Client: The target is a DNA-binding NtrC family response regulator from Acidobacteriaceae.

Target sequence: MPEMIKTGLLLVDDDDDLRETLRLILEHGGFEVLSAGNVNDALKLIGANIFDVLVSDLHVPNDGDGLTVVSGVRHSNPKAVTVIFSAHPEMKAAAAAILAQTDEVFVSHRPS

Starting minibinder: MNYLIIFIPLIELLRLIVPPNLDEEDRKEMDKAMEEFKNNGYKSYKEAKDGLKELAKKIKKKLFK

Structure prediction before any mutation:
């Protein structure tokens, strides 16, 4: 049985146009990309697949929905790299909590 | 304290995806677009996400031309 060594990436974003554009870019980069426009669909994919990378908007479409997806991916694969994007100012505390749990790109920053 | 800085890890991921054999002019143009996005003082979630969408379209155009 040949081993398919392609990095599995889950892309979560409620904007269809942005999601499709990012999917094409990420697939060009060599990732096997599955995408979802909402939390429920993302959780279904997490239940059926193992992902190595999560790229998710924190706001999907409700504030904090991205946190549910992060928790699901990390439960399924504790080594998964998570990349979160959000500009919502009301998510400051939630974003800080996610940054503390994300990969070393975020966590290795010195304290302020 | 701007949550817009959370986009930076996504931008760095996209930068790593850009192939090193992209011609020099296209790479400079793409790097400029990425820096402009990172330095823009977006005032709302929608504005920042629209900006990200425009950046993604520029990257796609360079990758698939």

Consultant: All structures and binding effects here are computed predictions, untested by experiment.

Client: The first round makes the binder substitution Y3->V. What happens?

Consultant: It ranks about level with the start, which remains the baseline. In this loop, tyrosine rests against target A87 and P89. The smaller valine reaches only A87, so the P89 contact seems dispensable.

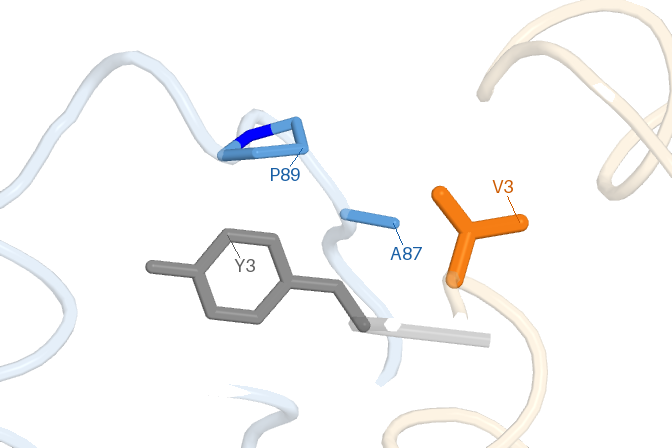
Y3->V near target A87 and P89, with the old binder overlaid on the new pose: old side chain gray, new orange, target residues blue. Only one of the repeated predictions is pictured each time, with dashes for its possible hydrogen bonds; only those that persist from model to model count as bonds in the text.

Client: What about L10->R/I17->H/L52->E/L63->V?

Consultant: It ranks far lower, with no reliable placement on the target. Binder L10 and L52 originally meet target F85, while I17 and L63 share target I25. Burying charges in this greasy patch is probably costly, though no single substitution is isolated.

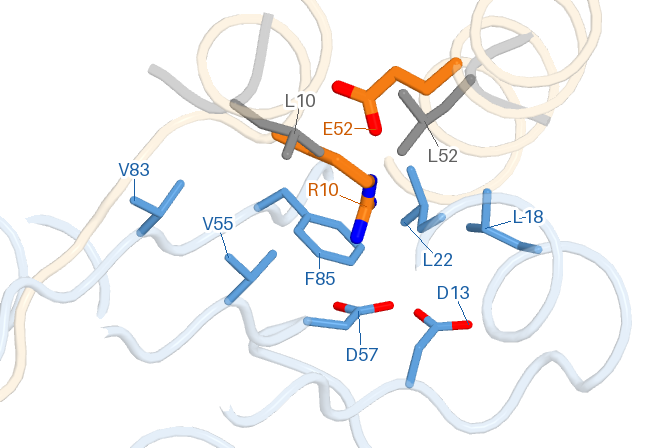
L10->R/L52->E overlaid on the earlier pose, near target L18, L22 and F85.

Client: And L10->R/F64->L?

Consultant: This is far inferior by the score, and its pose is uncertain. Binder F64, on helix 3, normally lies against target L24 and H28. Its replacement may matter, but arginine recurring at position 10 suggests that target F85 prefers an uncharged neighbor.

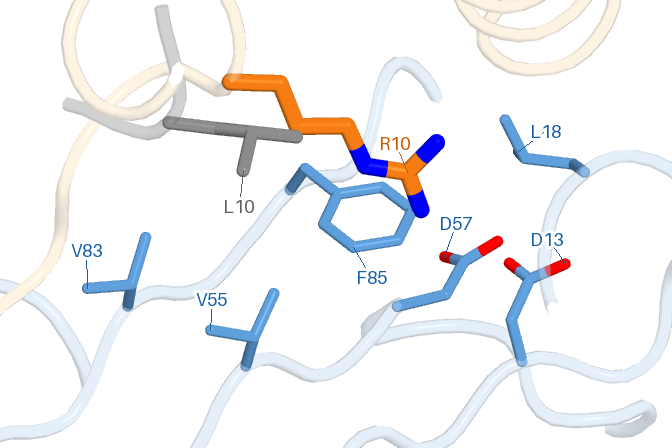
L10->R overlaid on the earlier pose, near target V55, V83 and F85.

Client: How does L14->R/L63->R fare?

Consultant: It ranks far lower and yields no dependable complex. In the baseline, binder L14 touches target L22, and binder L63 touches target I25 and H28. Arginine likely suits these largely nonpolar surroundings poorly.

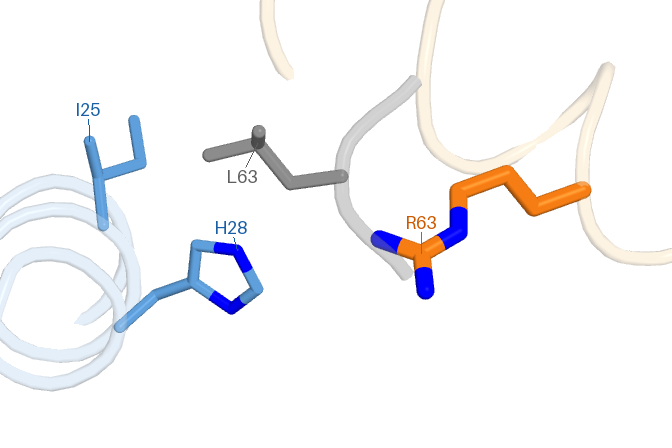
L63->R overlaid on the earlier pose, beside target I25 and H28.

Client: What does M1->S do?

Consultant: It is superior by the score and becomes the baseline. Neither residue at the binder's N terminus keeps a consistent target contact, so the contacts don't explain the gain.

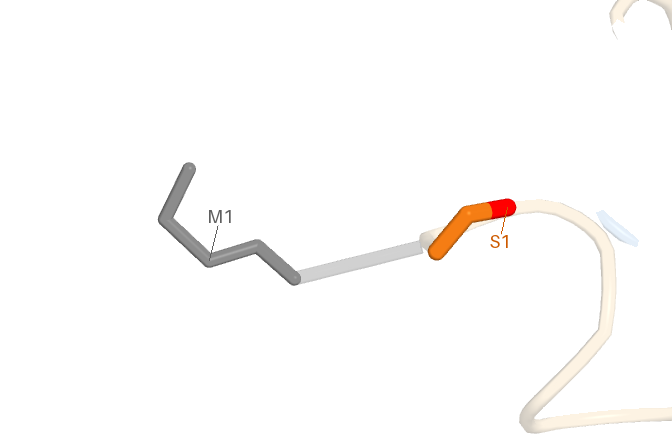
M1->S with the old binder overlaid on the new pose and no target residue nearby.

Client: Next comes P9->A/K53->Y/K60->R/L63->A.

Consultant: That ranks far lower, without a trustworthy pose. Tyrosine cannot keep binder K53's salt bridge to target D15, and alanine lacks L63's reach toward target I25 and H28. Either could hurt, as could changing the binder residues against target F106, T21 and L24.

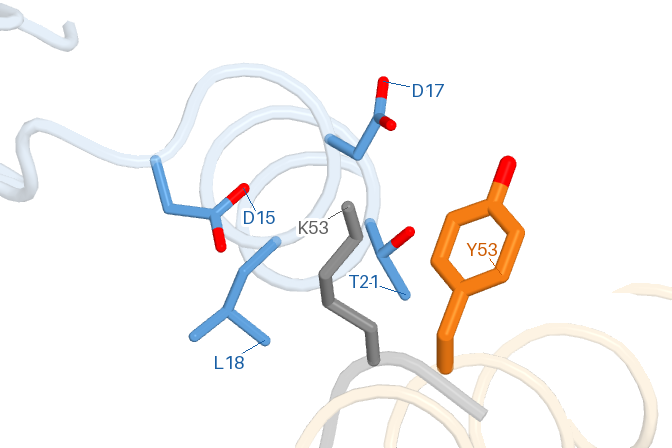
K53->Y near target D15, D17, L18 and T21.

Client: And N21->L/Y45->W/K60->L/F64->E?

Consultant: This combination ranks higher and is carried forward. The pose shifts, and binder L21 gains a contact with target H28. W45 rests on target H59, giving up tyrosine's hydrogen bond to target D57. L60 covers target I25 as well as T21 and L24, while E64 keeps target H28 but loses L24. Added nonpolar packing plausibly helps, but the credit belongs to the whole set.

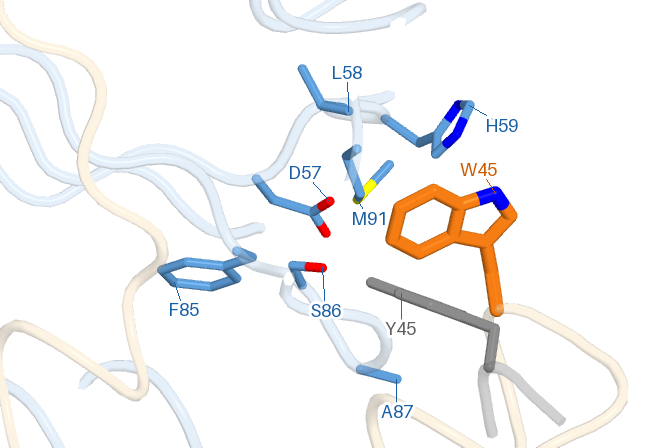
Y45->W among target D57, H59, S86 and A87.

Client: What comes of P9->M/Y42->K/K57->V/E64->M?

Consultant: By the score it is far inferior, and its placement is unresolved. Binder P9 and K57 only graze the target beforehand, Y42 has no stable contact, and E64 meets target H28. Losing proline's backbone restraint might matter, but these contacts offer no clear cause.

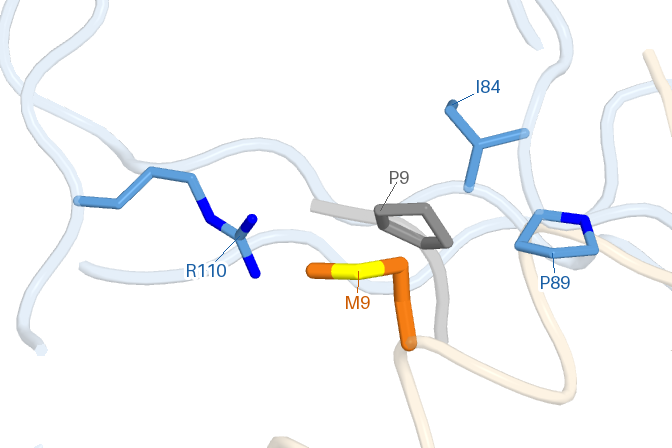
P9->M overlaid on the earlier pose, near target I84, P89 and R110.

Client: How about I5->F/I6->V/L21->F/L60->R?

Consultant: It ranks far lower. In a shifted pose, binder F5 nestles among target L67, V70 and I98, V6 makes backbone hydrogen bonds to target T82 and I84, and F21 adds target G29. However, R60 loses target I25 while hydrogen bonding to T21, and packing on target F31 and L18 is lost elsewhere. Those losses may outweigh the gains.

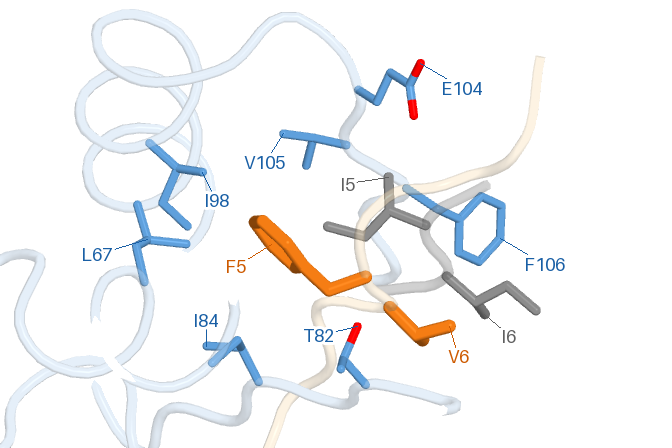
I5->F/I6->V near target L67, T82, I84 and F106.

Client: And Y3->N/I8->V/A48->D/A56->N?

Consultant: The variant is far inferior by the score, with no credible pose. Binder Y3 and I8 lack steady contacts in the baseline, whereas A48 and A56 sit against target A87 and T21, respectively. Larger polar side chains may crowd this face of helix 3.

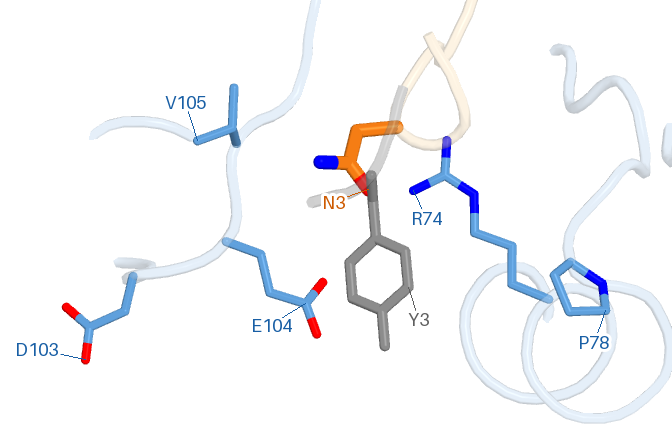
Y3->N near target R74, P78 and V105.

Client: What about L10->Y/W45->H/K49->H/L52->I?

Consultant: It ranks lower. The pose moves, and binder Y10 hydrogen bonds to target D13 and the S86 backbone, while H45 and I52 retain their predecessors' partners. H49 also hydrogen bonds to target D13, but lysine's salt bridges to target D13, D14 and D57 vanish. Mostly neutral histidine is probably a poorer match for that acidic cluster.

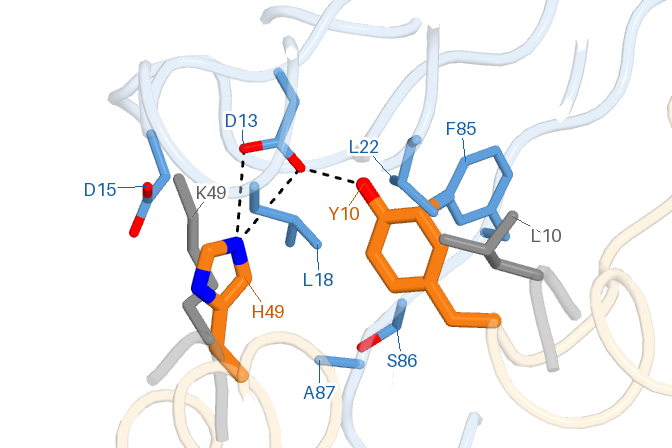
L10->Y/K49->H near target D13, D15, L18 and F85.

Client: Does F7->D/I8->V change things?

Consultant: It is roughly tied by the score, so the baseline stays. Binder position 7 loses a glancing touch on target M91, and position 8 begins to brush target V83 and I84. Both strand positions seem lightly engaged in this pose.

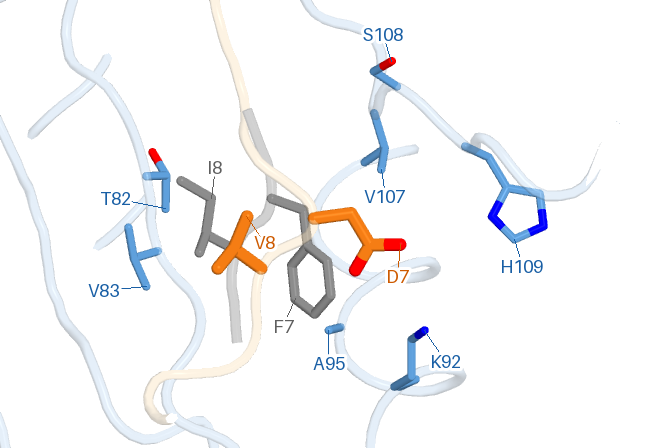
F7->D/I8->V near target T82, V83, K92 and A95.

Client: And L4->F/I5->A/K53->H/L60->D?

Consultant: That ranks far lower and cannot be placed reliably. Binder L4 and I5 have no persistent contacts to lose. Histidine probably weakens K53's pairing with target D15, and aspartate puts charge where binder L60 covers target L24 and I25.

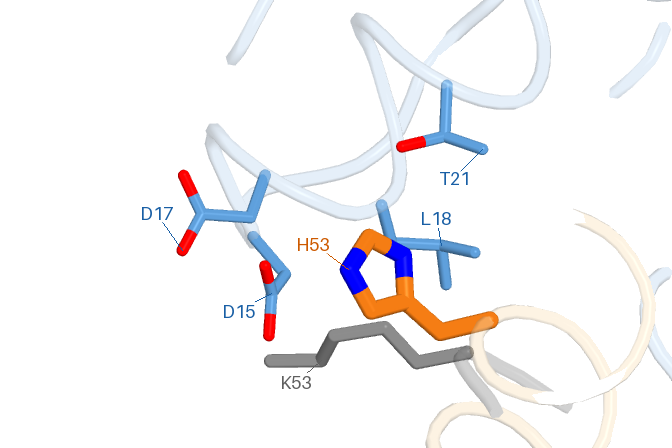
K53->H overlaid on the earlier pose, near target D15, D17 and L18.

Client: What happens with P20->R/L52->M?

Consultant: The pair is superior by the score and enters the baseline. Binder R20 just skims target G29, while position 52 moves from target L18 to A87. As the pose shifts, binder Y3, L4 and I5 engage target R74, T82 and V70, respectively, although I17 leaves target F31. The gain may come from this broader rearrangement.

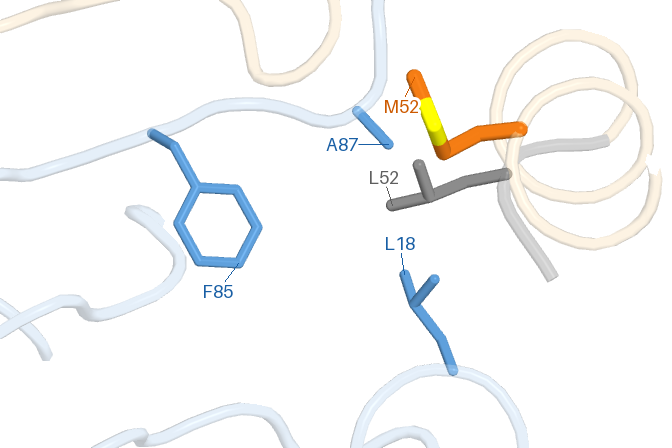
L52->M beside target L18, F85 and A87.

Client: How does I6->V/L13->V compare?

Consultant: It ranks far lower. Binder V6 keeps the backbone hydrogen bonds to target T82 and I84 but loses packing against V83, which binder V13 now contacts more fully. Such modest changes don't readily explain so large a drop.

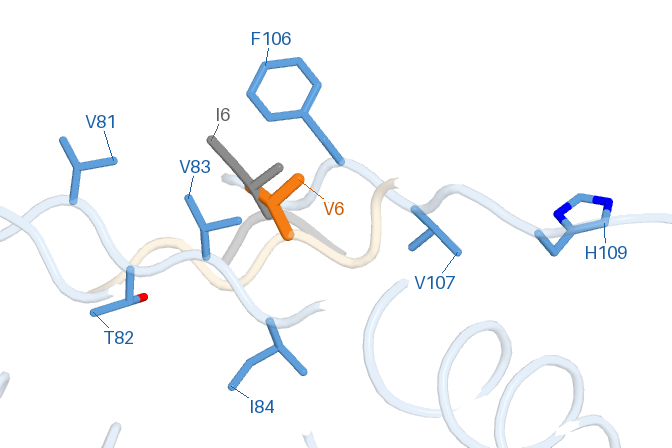
I6->V near target T82, V83 and I84.

Client: And R27->K/E54->P?

Consultant: This is far inferior by the score. Neither binder position steadily touches the target, before or after. Proline probably disrupts helix 3, since it cannot donate a backbone hydrogen bond. Contacts also rearrange elsewhere, with binder L21 losing target H28.

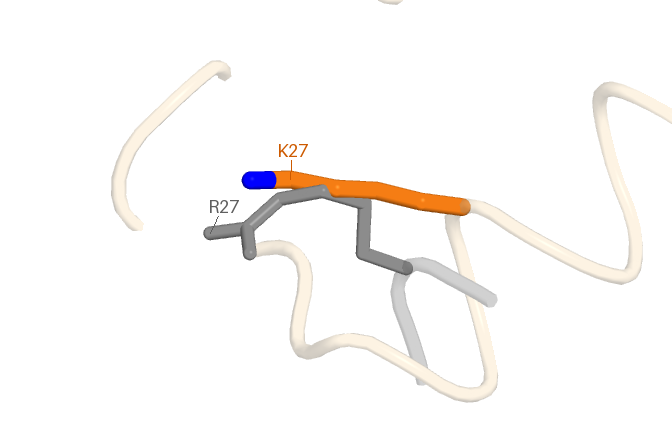
R27->K with the old binder overlaid on the new pose and no target residue nearby.

Client: What about I6->G/L16->R?

Consultant: It ranks about the same and is not adopted. The pose shifts, and binder G6 loses the backbone bonds to target T82 and I84. Meanwhile binder R16 and L13 reach target F106, and binder F7 finds target F85, which may compensate.

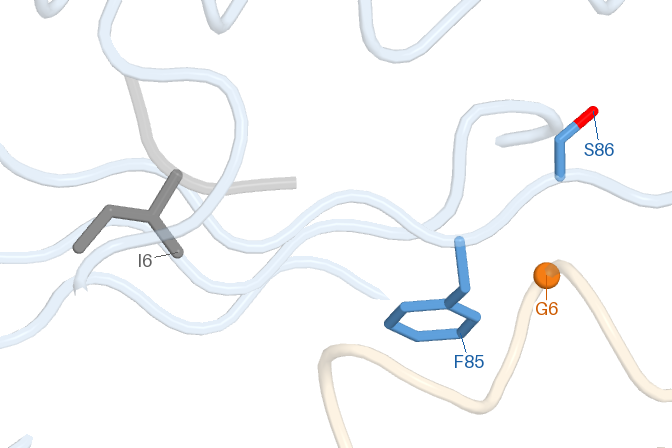
I6->G near target F85 and S86, with the old binder overlaid on the new pose.

Client: Which design is best overall?

Consultant: The one carrying M1->S/P20->R/N21->L/Y45->W/L52->M/K60->L/F64->E. It ranks far higher than the start, and its interface is predicted with confidence.

Final sequence: SNYLIIFIPLIELLRLIVPRLLDEEDRKEMDKAMEEFKNNGYKSWKEAKDGMKELAKKILKKLEK

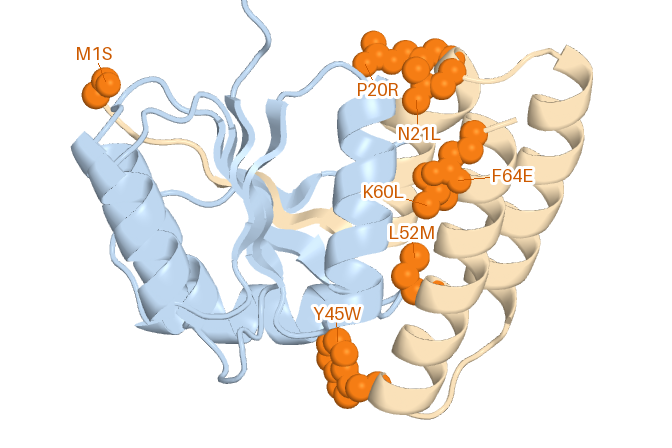
The final complex, with the target pale blue, the binder pale orange and side chains changed from the start as orange spheres.

Client: So what does this target want from a binder?

Consultant: The predictions favor nonpolar packing alongside well-placed positive charge. Binder L10 covers target L22 and F85, and binder L21, I59, L60 and L63 line the target helix from T21 to G29. Lysines at binder positions 49 and 53 pair with target D13, D14, D15 and D57, while aromatic W45 meets target H59 and H88.

In the best model, binder I6 and I8 also pair through their backbones with target T82, I84 and S86, and binder F7 packs against target M91, A95 and I98. A pose without position 6's pairing ranks similarly, however.

The predictions argue against charge at binder positions 10, 14, 52 and 63, replacing either lysine or L60, larger polar residues at 48 and 56, shortening I6 and L13 together, and proline within helix 3. These warnings come from combined substitutions, so each remains an inference.